# Mutating a minibinder against a staphylococcal trypsin-like serine peptidase

A catalytic serine, the residue that attacks peptide bonds, lies at the heart of the binding site on this trypsin-like serine peptidase from Staphylococcus.

Target sequence: MIAVGRLRYKLGNNKYDSFGSASIINFKGYLFVATAAHCVYDLVTDKMSRDVIFEYTYKGKKLEFEVSTIALPQEWLNSQLLKYDYAFGKINLPTFLIPKAFTPEFNTSLKNLWEGIHISGYQFKLFSSKFEDKQGVINSEYLNSDGLLAMKVNLNSGISGGPWFFKHEDNLKQIGVTSAKIKGFKRYIWAPIWTENTKKLLEELIVSKNDKVIFV

Starting minibinder, 68 residues: DRDGYRDRYFVFAKRILRVEGLEAEFLDMSYGVFTSERDARALRRAALRARTDNDHVEAEVVKTRVRR

Backbone model:
Amino acid sequence: MIAVGRLRYKLGNNKYDSFGSASIINFKGYLFVATAAHCVYDLVTDKMSRDVIFEYTYKGKKLEFEVSTIALPQEWLNSQLLKYDYAFGKINLPTFLIPKAFTPEFNTSLKNLWEGIHISGYQFKLFSSKFEDKQGVINSEYLNSDGLLAMKVNLNSGISGGPWFFKHEDNLKQIGVTSAKIKGFKRYIWAPIWTENTKKLLEELIVSKNDKVIFV
Amino acid sequence: DRDGYRDRYFVFAKRILRVEGLEAEFLDMSYGVFTSERDARALRRAALRARTDNDHVEAEVVKTRVRR
Repeated sequence: MIAVGRLRYKLGNNKYDSFGSASIINFKGYLFVATAAHCVYDLVTDKMSRDVIFEYTYKGKKLEFEVSTIALPQEWLNSQLLKYDYAFGKINLPTFLIPKAFTPEFNTSLKNLWEGIHISGYQFKLFSSKFEDKQGVINSEYLNSDGLLAMKVNLNSGISGGPWFFKHEDNLKQIGVTSAKIKGFKRYIWAPIWTENTKKLLEELIVSKNDKVIFV
Repeated sequence: DRDGYRDRYFVFAKRILRVEGLEAEFLDMSYGVFTSERDARALRRAALRARTDNDHVEAEVVKTRVRR
């Protein structure tokens, strides 16, 4: 069982739900939600998403956890570039529910990771959300182009914010989250590369006390 | 419809961002499931009102049959 769930939230002033995916990472002994910035910040209304819930299936039961403090790059707002399309959130999740959280990797050299990269999340098929896990190869021609990773995989609506990861020994190493498809790149899905600035978001979450949102 | 199926109306909305000549389709989605076509089309109209020059919403109503 891997630490991937559905993310439910309300964009802007909408009264209806929107859905993406998210993962649980372990950073310095703390559990955080990892997802895409566009799931938690609506660029149309310039508002944080409301009622952000991590939905996680444990032993056949669907559980819900509120995501509280959210950290995302300030440049997501200022530039709207996909290279900043990531976010993390605090969650009060008992650790026994997550036997194998992801370990985040920053500034990843992909020489040794060309093969064996997984993209996971919840996607709509047949009018229901279903867990998907696809494995593929990072496209080297697009590596470092605009700070993005690209993989040719067949994944669709609902997968936003889901983890990009590989297995190393008995650990799951997460290198990013699903952002978007880009017109002109048939069947490619894109994710921002996590950097030292990404790591700063997590460091700020550790020390935050009363913040609702942190822009770094 | 005598075979254990009922009509349902799904509304799907997705967002497309245009920045500096790049067109990105986000892979989250807003949706609702309705028994009324009127309610489904009302949600579609609400979703489409979010359009701007740089951000677009595409929304569709899909009629389908689901098992009871």

That serine is the target's S160, and the binder's loop residues L27 and D28 hydrogen-bond to it through their backbones. On either side, binder strand 2 pairs with the backbone of target K181 and K183, and strand 3 with that of target D17 and F19. Strands 1 and 4 and a helix add side-chain contacts.

Every structure and every effect on binding described here comes from computation, not experiment. Each variant is compared with the working design, the best sequence up to that point. All mutations are in the binder.

## F10W

Predicted affinity rises with F10W, in strand 1. Phenylalanine rests against the target's F127, while tryptophan reaches F124 as well, and binder V19 gains a contact with target Q80. The larger ring probably covers this aromatic patch more fully. F10W enters the working design.

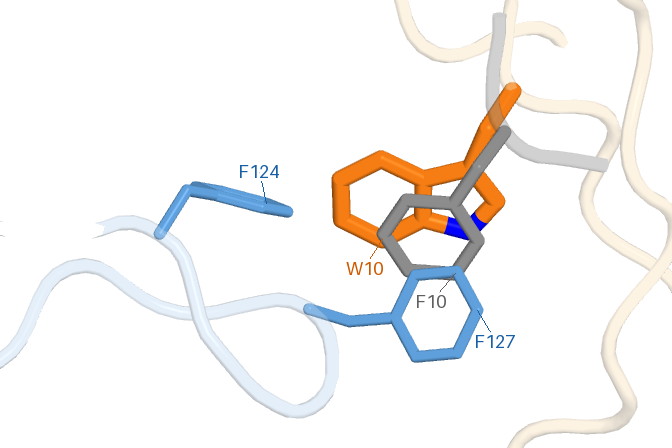
F10W beside target F124 and F127, with the old side chain in gray, the new one in orange and target residues in blue. The close-ups each come from a single predicted structure, whose polar contacts are dashed; only those that persist from model to model count as bonds in the text.

## E25D

E25D, in strand 2, is predicted to impair binding severely. Glutamate makes a backbone hydrogen bond with target K181, but the aspartate variant cannot be placed reliably on the target. Aspartate is less suited to β-strands, so it may unsettle the pairing despite having the same charge. E25 stays.

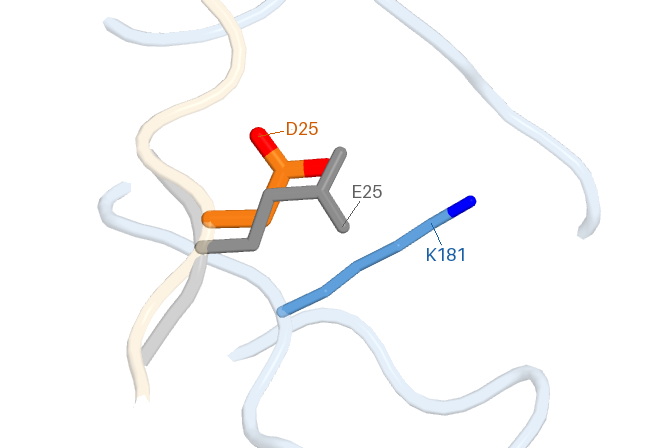
E25D and the target's K181.

## M29Y

With M29Y, in strand 3, the design is predicted to bind worse. Tyrosine keeps methionine's backbone bond to target F19 and its contacts with F124 and S157, and adds packing against F19 and G158. More contact need not mean a better fit: a rigid ring may suit this space less than a flexible chain does. Methionine is retained.

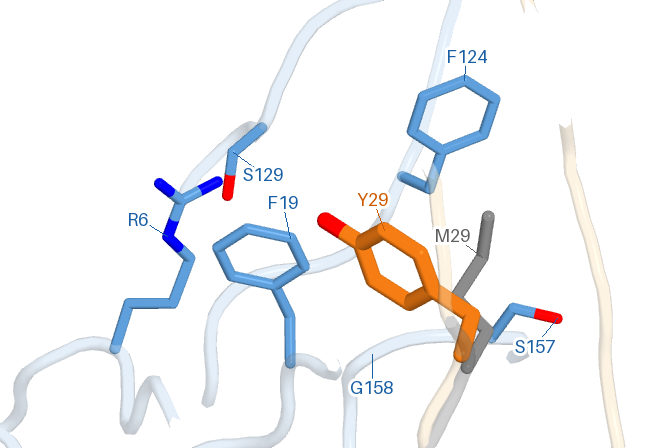
M29Y among target F19, F124, S157 and G158.

## E20R

The loop mutation E20R leaves predicted affinity about the same. Glutamate lies against target L81, which arginine only grazes. Since the charge can be reversed, it seems to matter little here. The working design keeps E20.

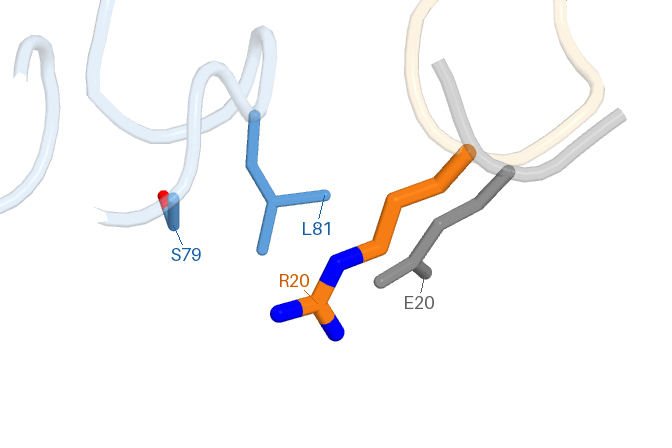
E20R near target S79 and L81.

## A24D

A24D, in strand 2, is predicted to destabilize the complex. Both residues contact target L82, but aspartate brings a charge to a hydrophobic neighbor. The likely cost is stripping water from the carboxylate, perhaps along with a less stable strand. Alanine remains.

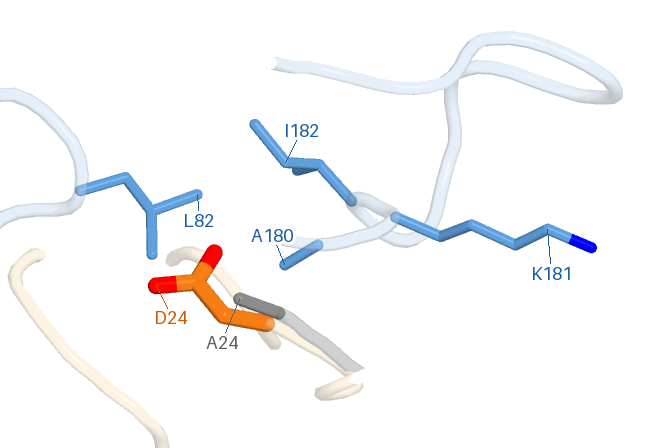
A24D with target L82, A180, K181 and I182.

## N54H

N54H, in a loop, is predicted to be tolerated, without gain. Asparagine only brushes target Q80, and histidine finds no lasting partner, so there appears to be little at stake. The mutation is not carried forward.

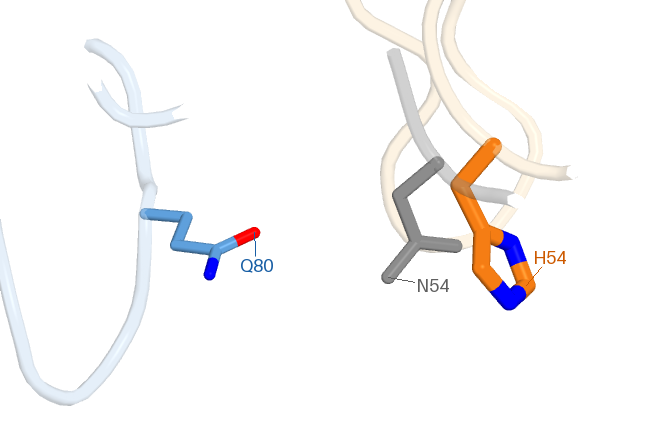
N54H and the target's Q80.

## W10M

Predicted affinity falls with W10M. Methionine keeps this strand 1 position in touch with target F127 but loses tryptophan's contact with F124. Together with F10W, this suggests that a broad aromatic face offers more here than a slim hydrophobic chain. W10 stays.

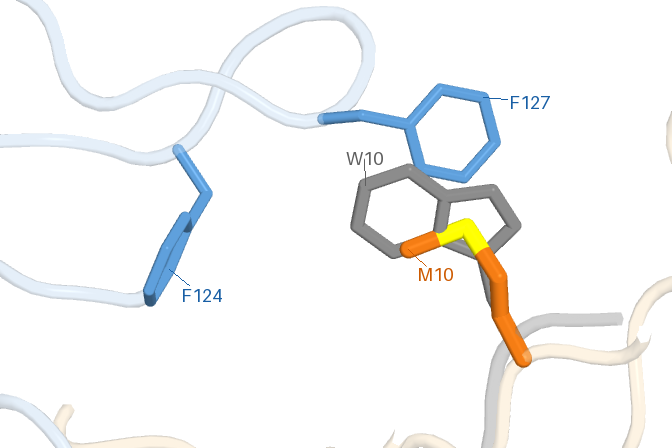
W10M beside target F124 and F127.

## F26L

F26L, in strand 2, is predicted to improve binding. Phenylalanine touches the target's H38, W76, L82 and A180, whereas leucine keeps only H38. Elsewhere, binder L17 now meets target W76 and binder D28 meets target H38, although binder L27 loses target N156. The smaller side chain may let its neighbors settle more comfortably around the active site. The working design becomes F10W/F26L.

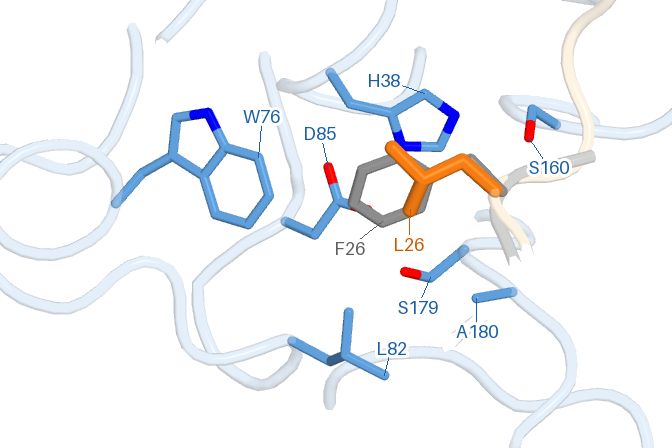
F26L with target H38, W76, L82 and A180.

## G32A

Predicted binding hardly changes with G32A, in strand 3. Glycine has no consistent contact with the target, and the added methyl group just reaches target Y16. There seems to be room for it but little to gain, and glycine is kept.

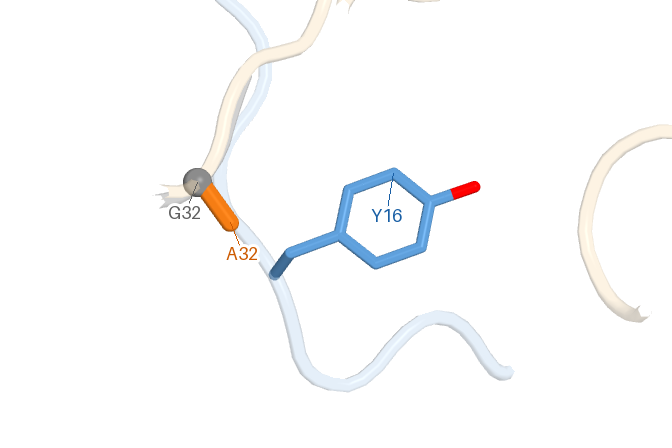
G32A near the target's Y16.

## A50I

The loop mutation A50I is predicted to be neutral. Isoleucine turns a marginal contact with target V44 into firmer packing. Other contacts also appear, including a backbone bond from binder L27 to target S179, yet they bring no clear predicted benefit. A50 remains.

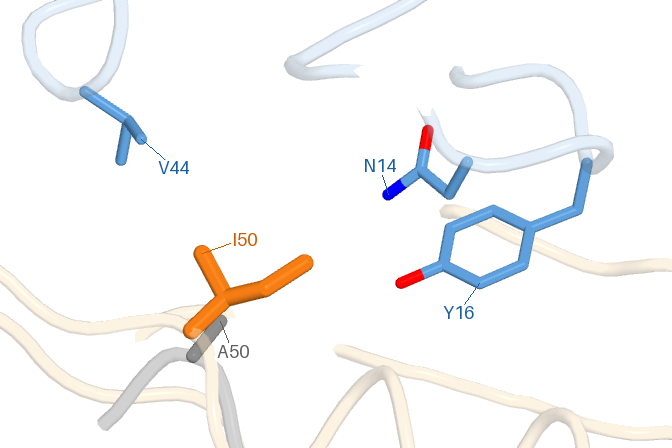
A50I with target N14, Y16 and V44.

## F12V

F12V, in strand 1, is predicted to be damaging. Phenylalanine lies against target F124 and F127, while valine loses F127 and scarcely reaches F124. Binder L17 also parts from target W76, and binder Y31 loses its backbone bond to target D17. Valine is probably too short to cover the aromatic patch, and F12 is retained.

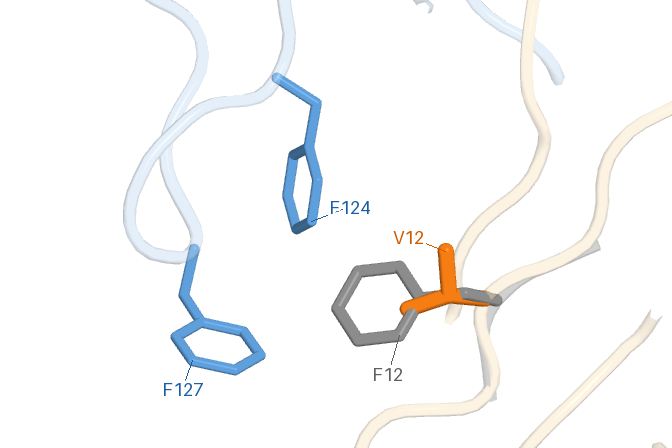
F12V beside target F124 and F127.

## E25D with F10W/F26L

Made again with L26 in place, E25D is predicted to bind worse than the working design, though the drop is less severe than before. The backbone bond to target K181 survives, and binder L26 gains hydrogen bonds to target H38 and S160. However, binder E20 loses target L81, and binder Y31 loses its bond to target D17. Aspartate may shift how the strands sit. Glutamate stays.

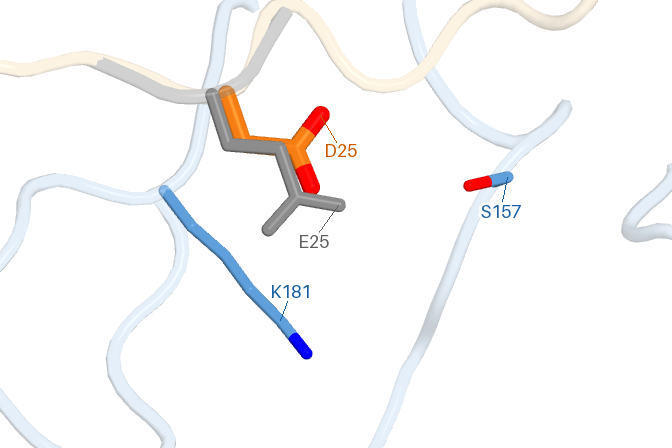
E25D with target S157 and K181.

## A47R

The helix mutation A47R is predicted to impair binding. Alanine only skims target Y16, whereas arginine lies against it and forms a hydrogen bond. Meanwhile, the backbone bond between binder Y31 and target D17 disappears, so the long side chain may make its contacts at the expense of strand pairing. The variant is set aside.

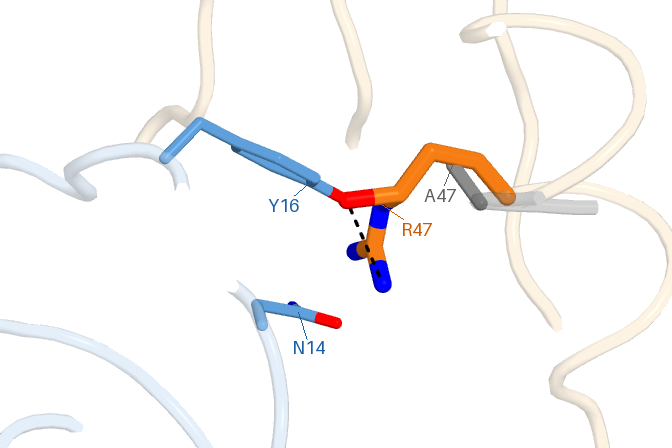
A47R near target N14 and Y16.

## Y31I

Predicted affinity holds steady with Y31I, in strand 3. Isoleucine preserves the backbone bond to target D17 and the packing with F19 and F124, although binder W10 loses target F124. An aromatic ring appears unnecessary at position 31, but the working design keeps tyrosine.

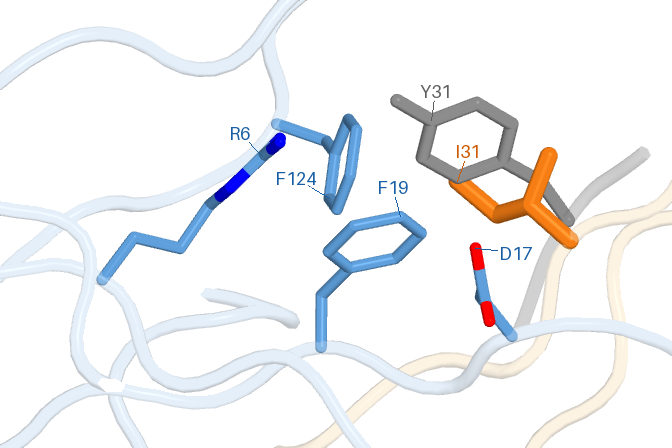
Y31I among target D17, F19 and F124.

## E20D

E20D is predicted to be tolerated, with no advantage. The shorter acid still contacts target L81. The same exchange is predicted to be damaging at position 25, plausibly because a paired strand accommodates aspartate less readily than this loop does. E20 is kept.

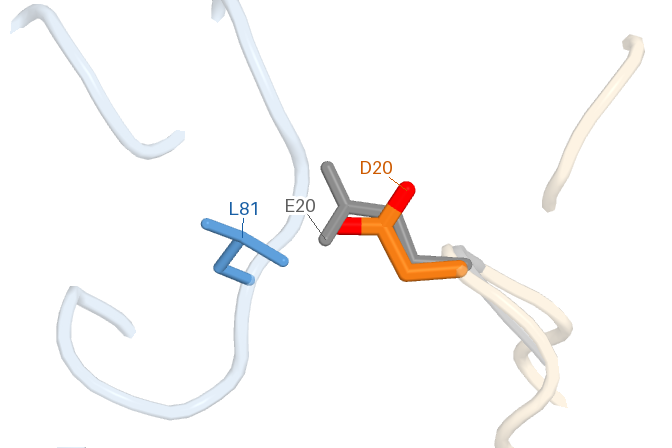
E20D and the target's L81.

## D55L

D55L, in strand 4, is predicted to stabilize the complex. Aspartate sits against target V44, while leucine makes only glancing contact with L43 and V44. Binder L27 gains a backbone bond to target S179, and binder W10 loses target F124. These contacts do not readily explain the result, since the same bond appears with the neutral A50I. Removing a charge beside hydrophobic residues may help. D55L joins the working design.

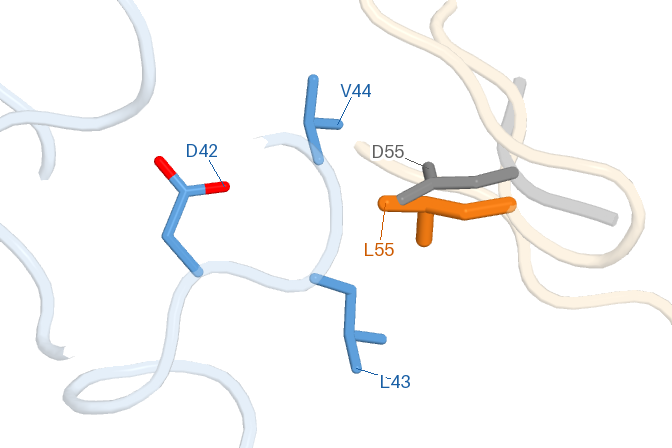
D55L with target D42, L43 and V44.

## Y31Q

The Y31Q variant is predicted to bind about as well as the working design. Glutamine keeps the backbone bond to target D17 and the contact with F124, trading packing against F19 for a hydrogen bond to the F127 backbone. Binder F12 loses target F124. As with isoleucine, strand pairing may matter more than side-chain identity. Y31 stays.

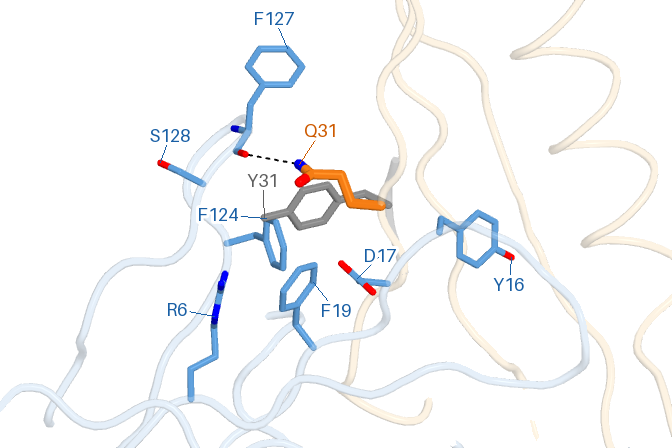
Y31Q among target D17, F19, F124 and F127.

## A50E

A50E has little effect on predicted affinity. In the current working design, this loop alanine already rests against target V44. Glutamate keeps that contact, reaches target G12 and hydrogen-bonds to the backbone of target N13. The cost of partly burying a charge may cancel these additions, and alanine is retained.

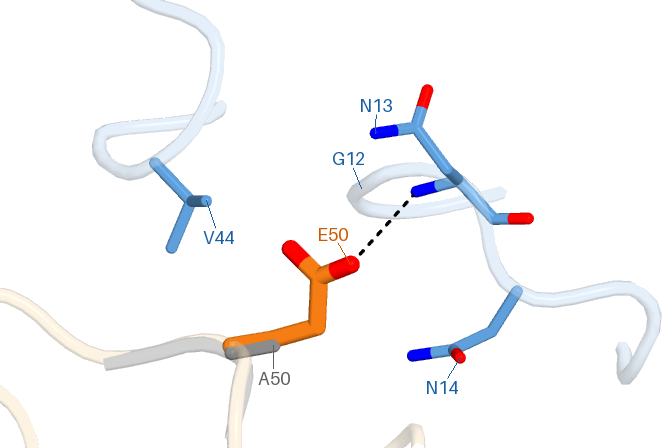
A50E with target G12, N13 and V44.

## F10W/F26L/D55L

The best design of the series carries F10W/F26L/D55L. It is predicted to bind far better than the start, and its interface is modelled with confidence.

Final sequence: DRDGYRDRYWVFAKRILRVEGLEAELLDMSYGVFTSERDARALRRAALRARTDNLHVEAEVVKTRVRR

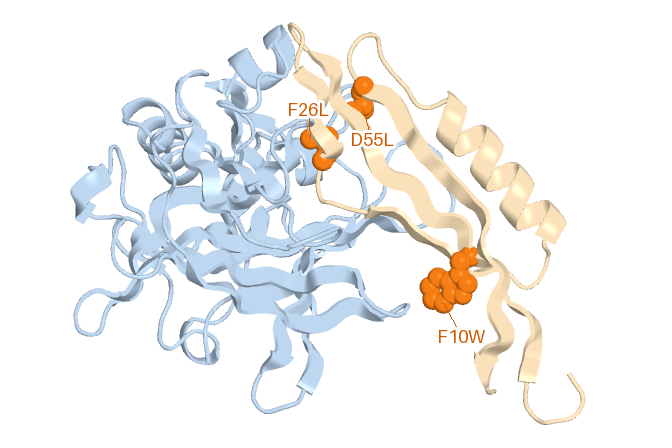
The final complex, with the target in pale blue, the binder in pale orange and the side chains of F10W/F26L/D55L as orange spheres.

## What this target wants from a binder

The modelled interface rests on backbone hydrogen bonds. Binder E23 and E25 pair with target K183 and K181, and binder M29 and Y31 with target F19 and D17. Between them, binder L27 and D28 engage the region around target S160, although no variant tests their side chains.

Around this framework, the predictions favor large aromatics facing the target's F124 and F127, with tryptophan at binder position 10 and phenylalanine at 12. They prefer leucine to phenylalanine at 26, against target H38, and leucine to aspartate at 55, near target L43 and V44. Alanine at 24, glutamate at 25 and flexible methionine at 29 are worth keeping. Positions 20, 31, 32, 50 and 54 accept the mutations tried without clear gain.

The predictions argue against aspartate at 24 or 25, smaller nonaromatic residues at 10 or 12, tyrosine at 29 and arginine at 47. The last two add contacts yet lower predicted affinity, so a new contact is best judged by its effect on the whole interface.